Redesigning a minibinder against head decoration protein

The starting design is a helical minibinder of 76 residues, and its target is head decoration protein.

Target sequence: MLEQTEYTPDELFISAPVTARATIKTGVSFPARTPLMADATDAATLVEWDGTPGKAIAISARDVTNTGSDQESTVYLQGGFRIGFVNWPDAVTTNKQKRAAFLGSPVFVDDEY

Starting design: SNVTDEMILEAIEAFRKYYPQYGGIYEGVVKGDERAALQLTNFAIEYLQHRYGLDLNSQAAEDEVQKQLVEVLKQQ

Predicted structure:
């Protein structure tokens, strides 16, 4: 049995991710790898995904700590990710729910690759 | 945590191995292309966190790794 101690990109990503800086709404905090959605009142900003199927559109790449103003942070805007890469809300427990989060966005998650 | 130049080079070599289709990224970083720098820096952070168990998720860590990565590539 081979022990695999080296990192390989396919343990986390299904396809090469695309990152960018995005605007995070004031008043929120979340860790890296959190699903994100557009804010209901200012759709130009991102907030933590609320668990609604099909509303997740990005994944945080860095920790965000509320600073009292909108801030830019690195996010994944496109790509395929292993389900285990993502920090899912506690209420989201099945792979069906997890795959449903990003339906219709340039992001997808799965463990079948 | 202290990220060494050798760790940065290891991450860059891993990127070159697994994403050869992005071979133009290195010249972009050296020439100051901010999008190229961010893309490669993000991979390096994810690589080093996974490979070495480092915690590099803060904005300050991203800024430091990006600065170090740019310097390492310019020395090549």
């Amino acid at each position: 049995m081979l022990e695999q101690t080296e990192y390989t990109p396919d343990e986390l990503f299904i396809s090469a991710p695309v990152t960018a800086r995005a605007t995070i709404k004031t008043g929120v905090s979340f860790p890296a790898r959190t699903p994100l959605m557009a804010d209901a009142t200012d759709a130009a900003t991102l907030v933590e995904w609320d668990g609604t199927p099909g509303k997740a559109i990005a994944i945080s790449a860095r920790d965000v700590t509320n600073t009292g103003s909108d801030q830019e942070s690195t996010v994944y805007l496109q790509g395929g990710f292993r389900i285990g890469f993502v920090n899912w809300p506690d209420a989201v427990t099945t792979n069906k729910q997890k795959r449903a989060a990003f339906l219709g966005s340039p992001v997808f998650v799965d463990d079948e690759y | 945590s202290n990220v060494t130049d050798e760790m940065i080079l290891e991450a860059i070599e891993a990127f070159r191995k697994y994403y050869p289709q992005y071979g133009g990224i290195y010249e972009g970083v050296v020439k100051g292309d901010e999008r190229a720098a961010l893309q490669l820096t993000n991979f390096a952070i994810e690589y080093l966190q996974h490979r070495y168990g480092l915690d590099l998720n803060s904005q300050a860590a991203e800024d430091e790794v990006q600065k170090q990565l740019v310097e390492v590539l310019k020395q090549q």

Every structure and binding outcome here is a computer prediction, with nothing measured in the laboratory.

The binder's third helix carries most of the interface, with its Asn42 and Glu46 both hydrogen bonding to target Tyr76. Binder Tyr18 in the first helix, and Tyr19 and Tyr22 in the following loop, lie against the target's N-terminal stretch. Binder Glu62, in the fourth helix, forms salt bridges with target Arg21 and Arg62. Each trial changes only the binder and is compared with the working design, the best so far.

1. What happens on changing histidine 50 to arginine? The histidine touches target Tyr7 and hydrogen bonds to target Glu11. Prediction: Binding is about as likely as before, so histidine stays. Arginine reaches target Leu12 but loses the hydrogen bond, perhaps an even trade.

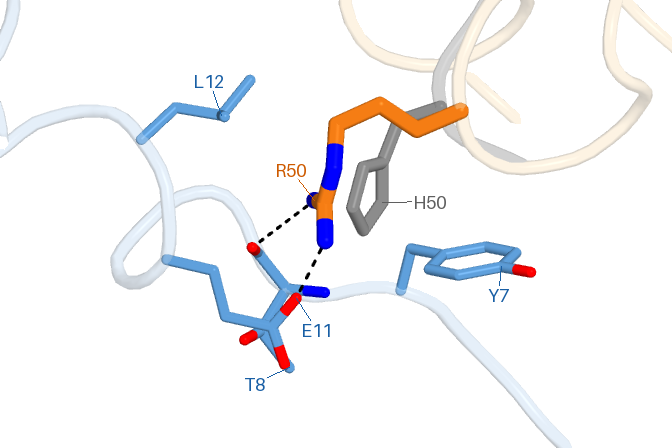
Histidine 50 (gray) to arginine (orange), with target Tyr7, Glu11 and Leu12 in blue. Dashes in these pictures mark polar contacts in a single prediction; some don't hold up in repeat predictions, and the text doesn't count them.

2. What about asparagine 42 to threonine? Asparagine meets target Thr19 and hydrogen bonds to target Arg62 and Tyr76. Prediction: The model sees little difference, and asparagine remains. Threonine touches target Thr19 and Tyr76 without either hydrogen bond, suggesting those bonds add little.

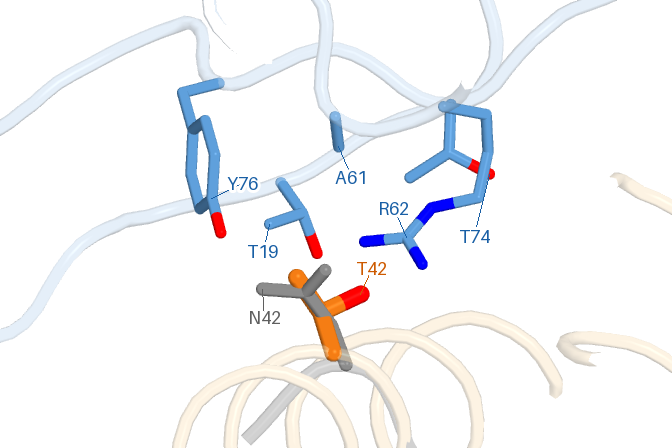
Asparagine 42 to threonine, beside target Thr19, Arg62 and Tyr76.

3. How does asparagine 42 to alanine fare among those same neighbours? Prediction: The design is more likely to bind, and alanine is carried forward. It touches only target Tyr76, while binder Phe43 gains contact with target Phe13. A small side chain may let the helix settle better.

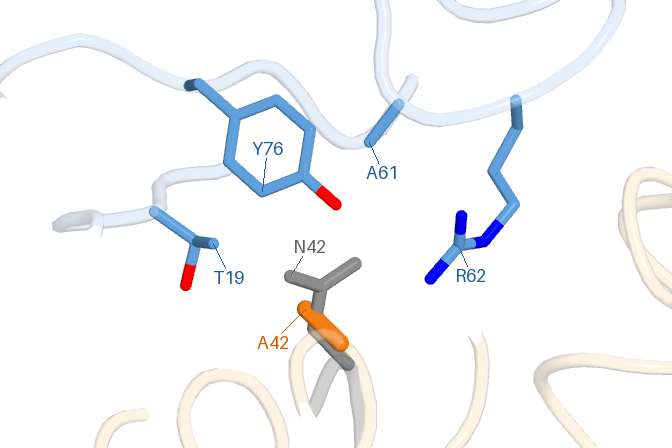
Asparagine 42 to alanine, beside target Thr19, Arg62 and Tyr76.

4. What follows from tyrosine 22 to leucine, leucine 38 to glutamate and glutamine 39 to arginine? On the target, the tyrosine touches Ala16, the leucine meets Ala20, Arg21 and Thr74, and the glutamine hydrogen bonds to Pro17 and Thr19. Prediction: The likelihood of binding holds level, and none is kept. Binder Leu22 only grazes the target, and binder Arg39 retains the backbone bond to target Pro17. Binder Glu38 gains a salt bridge to target Arg21 as binder Glu62 loses one, possibly cancelling out.

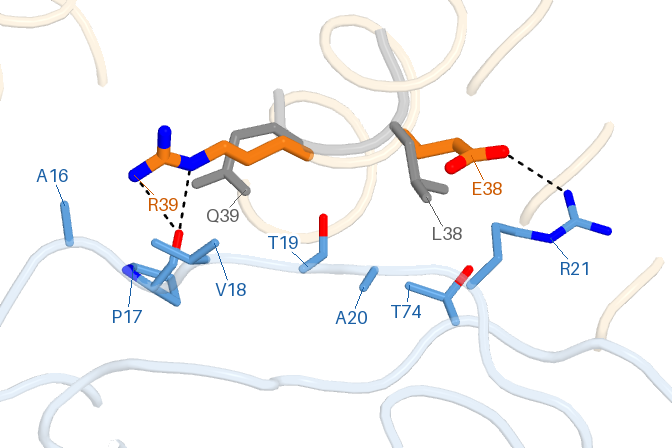
Glutamine 39 to arginine and leucine 38 to glutamate, with target Pro17, Val18 and Arg21.

5. What comes of tyrosine 19 to phenylalanine with glutamine 39 to asparagine? The tyrosine rests on target Pro9 and Ala16, and the glutamine bonds to target Pro17 and Thr19. Prediction: The pair is no more or less likely to bind and is set aside. Phenylalanine trades target Pro9 for Ser15, and asparagine still bonds to target Thr19, so similar chemistry seems to do similar work.

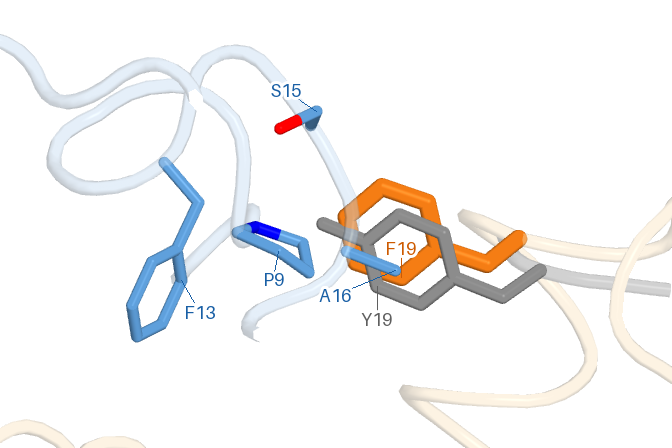
Tyrosine 19 to phenylalanine, near target Pro9, Ser15 and Ala16.

6. What does alanine 42 to leucine do? Alanine touches only target Tyr76. Prediction: Binding becomes far less likely, so alanine stays. Leucine adds contacts with target Thr19, Ala61 and Thr74, but binder Gln39 loses a hydrogen bond to target Thr19. The extra contacts probably reflect crowding.

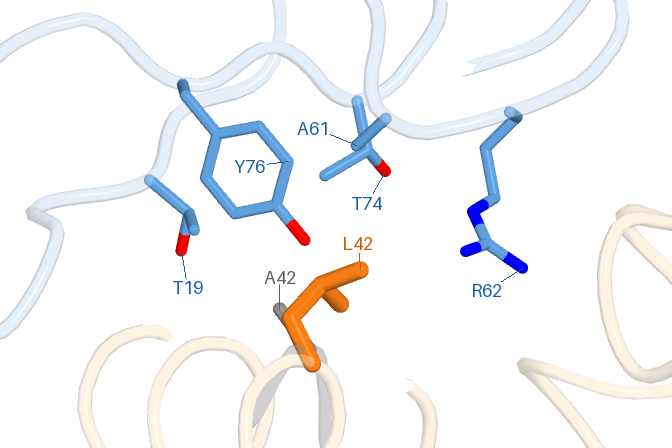
Alanine 42 to leucine, among target Thr19, Ala61, Thr74 and Tyr76.

7. How do tyrosine 19 to phenylalanine and histidine 50 to arginine combine? On the target, the tyrosine meets Pro9 and Ala16, and the histidine meets Tyr7, Glu11 and Leu12. Prediction: By the model, this design is less likely to bind, and it is dropped. Phenylalanine leaves target Pro9 for Phe13 and Ser15, arginine retains only target Leu12, and binder Glu46 loses its packing against target Tyr76. These losses may add up.

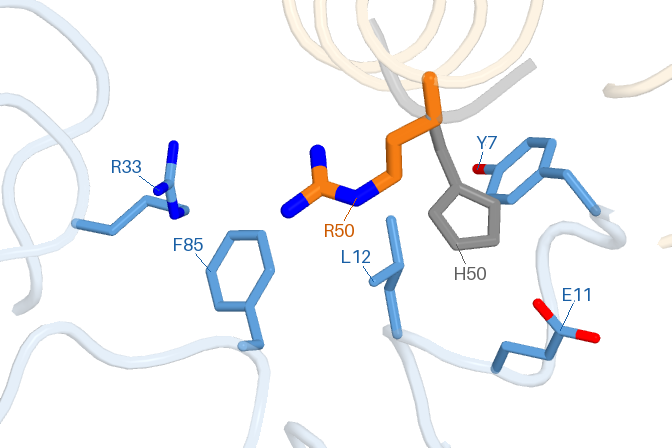
Histidine 50 to arginine, near target Tyr7, Glu11 and Leu12.

8. What about leucine 38 to isoleucine, phenylalanine 43 to leucine and glutamate 46 to aspartate? On the target, the leucine touches Ala20, Arg21 and Thr74, and the phenylalanine Pro9 and Phe13. The glutamate lies against target Phe13, Tyr76 and Phe85 and pairs with target Arg33. Prediction: The design is far less likely to bind and is discarded. Binder Ile38 keeps only target Arg21, binder Leu43 trades target Pro9 for Pro17, and aspartate loses the salt bridge. The shorter acid is a plausible cause, though this trial cannot separate the changes.

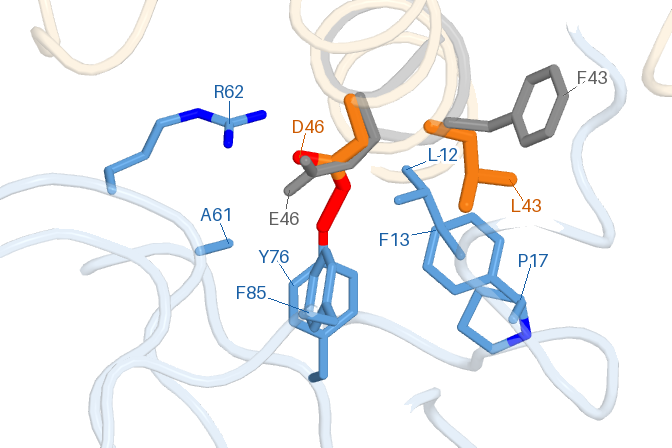
Glutamate 46 to aspartate and phenylalanine 43 to leucine, with target Phe13, Pro17 and Tyr76.

9. What does tyrosine 19 to phenylalanine do alone? Tyrosine touches target Pro9 and Ala16. Prediction: The chance of binding is essentially unchanged, and the working design stands. Phenylalanine keeps both contacts and adds target Ser15, so the hydroxyl appears dispensable.

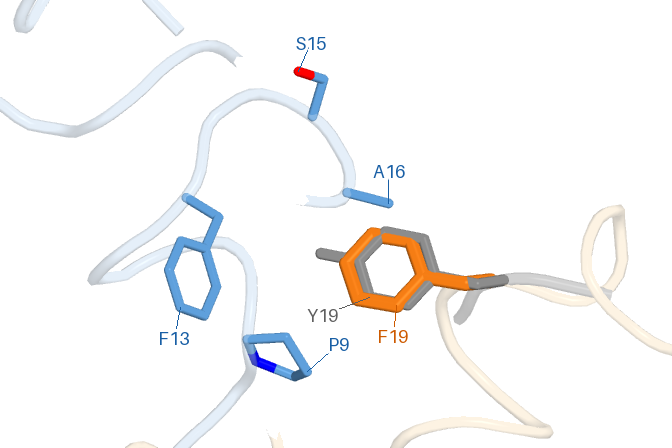
Tyrosine 19 to phenylalanine, with target Pro9, Ser15 and Ala16.

10. What if tyrosine 19 to phenylalanine accompanies phenylalanine 43 to isoleucine? Both old rings touch target Pro9, the first also meeting target Ala16 and the second target Phe13. Prediction: Binding is more likely, and both changes enter the working design. Binder Ile43 touches target Pro17, while binder Phe19 spreads across target Pro9, Phe13, Ile14 and Ser15. Since the change at 19 is neutral alone, isoleucine seems to make the difference, perhaps by freeing room for that ring.

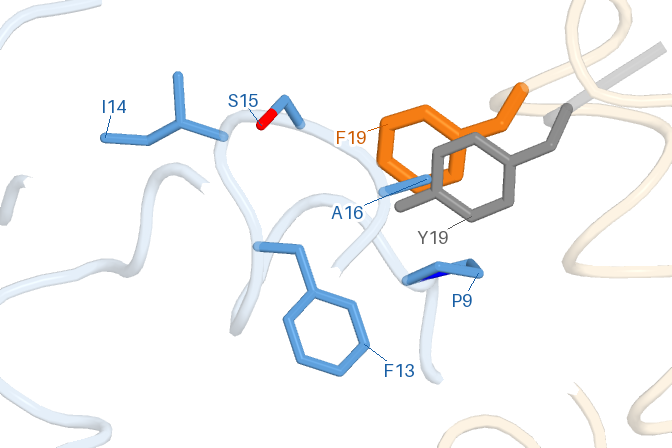
Tyrosine 19 to phenylalanine, with target Pro9, Phe13, Ile14 and Ser15.

11. How does glutamine 39 to aspartate fare? Glutamine hydrogen bonds to target Pro17 and, through its own backbone, target Thr19. Prediction: The model finds binding about equally likely, so glutamine remains. Aspartate touches target Val18 and bonds to target Thr19, which may offset binder Glu46 losing hold of target Tyr76.

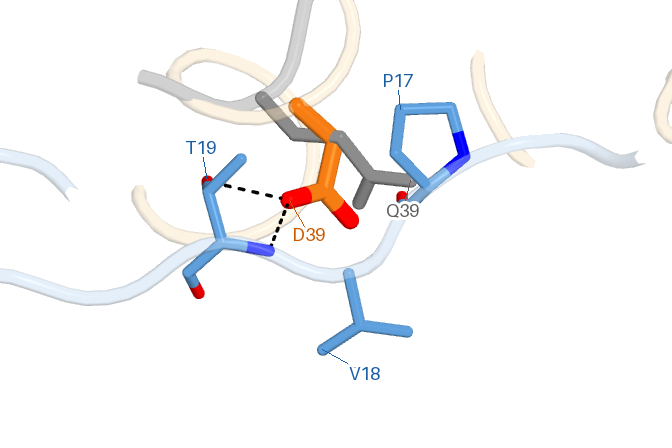
Glutamine 39 to aspartate, beside target Pro17, Val18 and Thr19.

12. What results from phenylalanine 15 to leucine, tyrosine 18 to arginine and alanine 42 to phenylalanine? On the target, the phenylalanine touches Ala16, the tyrosine Thr8 through Asp10, and the alanine Tyr76. Prediction: This combination is far less likely to bind and is not kept. Binder Leu15 meets target Pro9, and binder Arg18 pairs with target Asp10. Binder Phe42 leaves target Tyr76 for Ala61, Arg62 and Thr74. Crowding at 42 would fit trial 6, although the other changes may contribute.

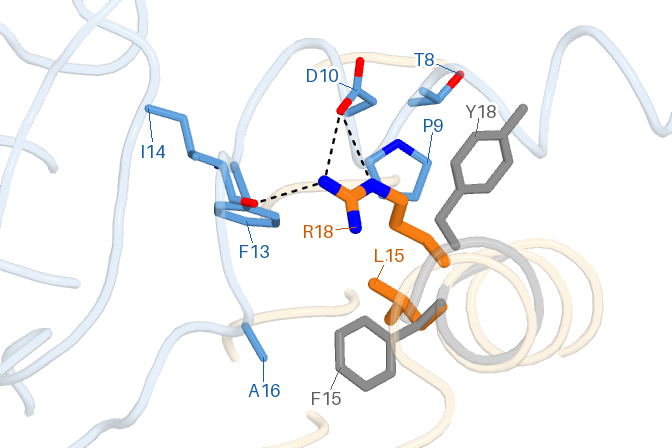
Tyrosine 18 to arginine and phenylalanine 15 to leucine, with target Pro9, Asp10 and Ala16.

13. What about tyrosine 18 to alanine, glutamine 39 to asparagine and glutamine 49 to asparagine? The tyrosine covers target Thr8 through Asp10, glutamine 39 bonds to target Pro17 and Thr19, and glutamine 49 has no lasting contact. Prediction: Binding stays about as likely, and the working design is retained. Alanine keeps only target Pro9, binder Asn39 bonds more extensively to target Thr19, and binder Asn49 remains unengaged. Polar gains may balance lost packing.

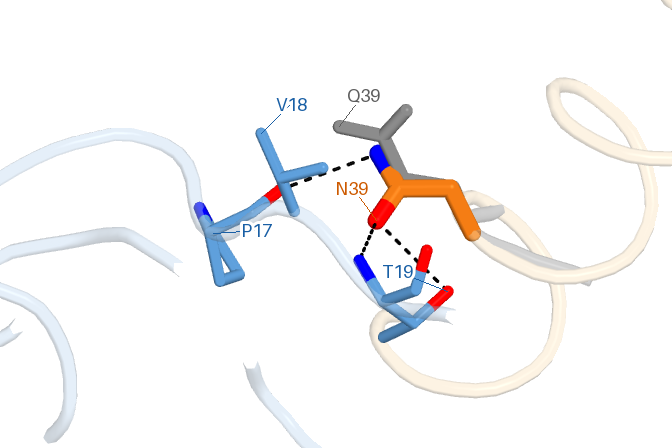
Glutamine 39 to asparagine, beside target Pro17, Val18 and Thr19.

14. What happens with alanine 44 to valine, tyrosine 47 to methionine and aspartate 63 to glutamate? The alanine has no regular target partner, the tyrosine touches target Tyr7, and the aspartate grazes target Arg21. Prediction: The model makes this design more likely to bind, and all three changes are kept. Methionine touches target Tyr7 and Pro9, while the other two make no stable contact. Binder Met7, Glu10 and Ala11 in the first helix now also engage target Tyr7. Flexible methionine may make room for this, but its effect is not isolated.

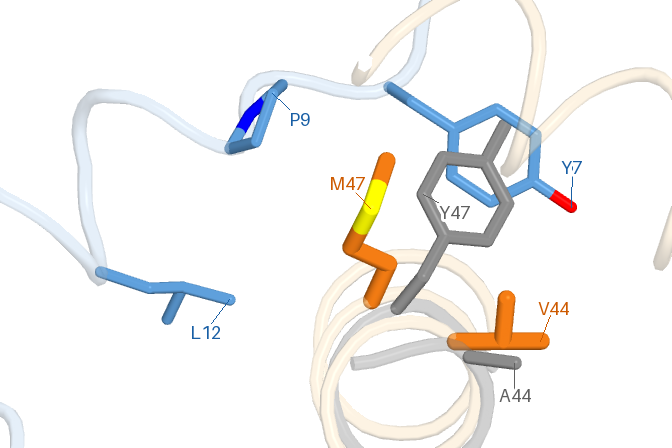
Tyrosine 47 to methionine and alanine 44 to valine, with target Tyr7, Pro9 and Leu12.

15. What follows from tyrosine 22 to glutamate, isoleucine 43 to phenylalanine and methionine 47 to tyrosine? On the target, the tyrosine touches Ala16, the isoleucine Pro17, and the methionine Tyr7 and Pro9. Prediction: Binding is less likely, and the changes are dropped. Glutamate still meets target Ala16 and the restored rings regain their earlier contacts, but binder Met7, Glu10 and Ala11 release target Tyr7. The rings may undo the fit gained in trials 10 and 14, though the new charge could also matter.

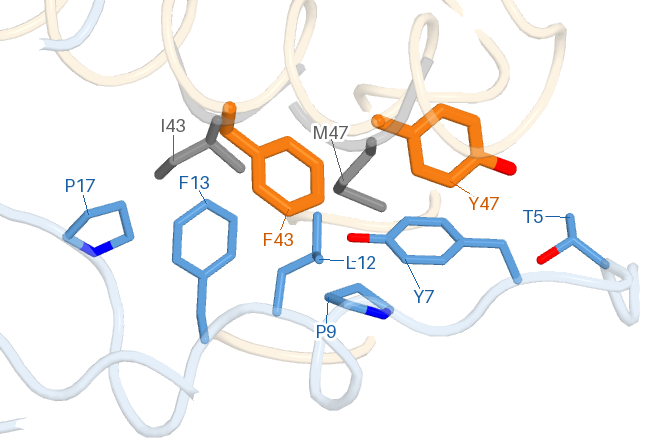
Methionine 47 to tyrosine and isoleucine 43 to phenylalanine, with target Tyr7, Pro9 and Phe13.

16. How do leucine 38 to isoleucine and glutamate 46 to phenylalanine fare? The leucine touches target Thr19 through Arg21 and Thr74. The glutamate forms salt bridges with target Arg33 and Arg62 and hydrogen bonds to target Tyr76. Prediction: The design is far less likely to bind, and neither change stays. The model cannot place the binder reliably, so there are no contacts to interpret. Replacing an acid with a bulky, uncharged ring is a possible cause.

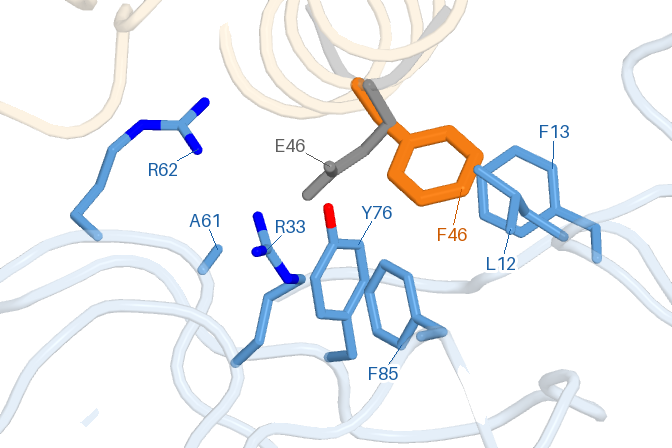
Glutamate 46 to phenylalanine, with target Arg33, Arg62 and Tyr76.

17. What does glutamate 46 to aspartate do alone? Glutamate reaches both of those arginines while lying against target Phe13, Tyr76 and Phe85. Prediction: By the model, binding is far less likely, so glutamate stays. Aspartate still meets target Tyr76 and Phe85 but loses both salt bridges. It has the same charge and is one carbon shorter, so reach appears decisive.

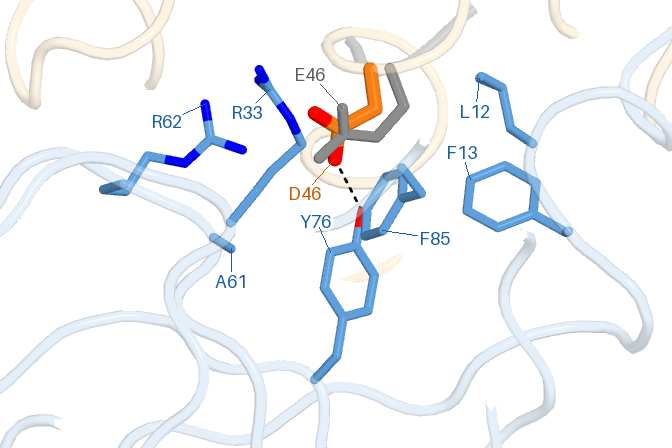
Glutamate 46 to aspartate, with target Arg33, Arg62, Tyr76 and Phe85.

The best design comes from trial 14 and is predicted to be far more likely to bind than the start. It carries tyrosine 19 to phenylalanine, asparagine 42 to alanine, phenylalanine 43 to isoleucine, alanine 44 to valine, tyrosine 47 to methionine and aspartate 63 to glutamate.

Final design: SNVTDEMILEAIEAFRKYFPQYGGIYEGVVKGDERAALQLTAIVIEMLQHRYGLDLNSQAAEEEVQKQLVEVLKQQ

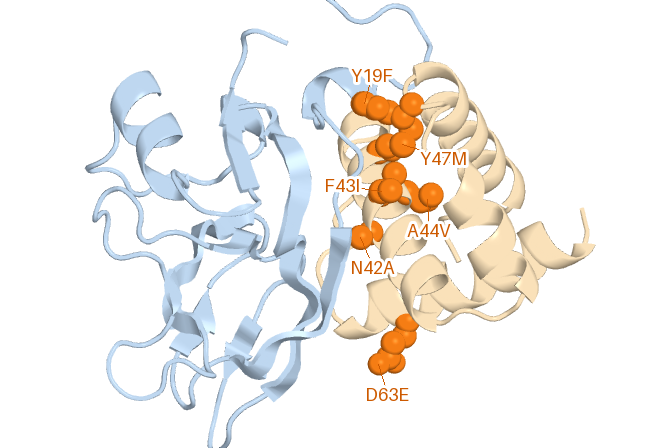
The final complex, with the target pale blue, the binder pale orange and side chains that differ from the start as orange spheres.

For this target, the predictions favor a third helix with glutamate at 46, long enough to reach target Arg33 and Arg62, and a small alanine at 42 against target Tyr76. They also favor nonaromatic, hydrophobic side chains at binder positions 43 and 47, although both arrive alongside other changes. In that arrangement, binder Phe19 covers target Pro9 and Phe13, and the first and third helices gather around target Tyr7. Binder position 39 tolerates several polar side chains that can hydrogen bond to the target backbone. The predictions argue against bulk at 42, against shortening or removing the acid at 46, and against assuming that more contacts mean a better fit.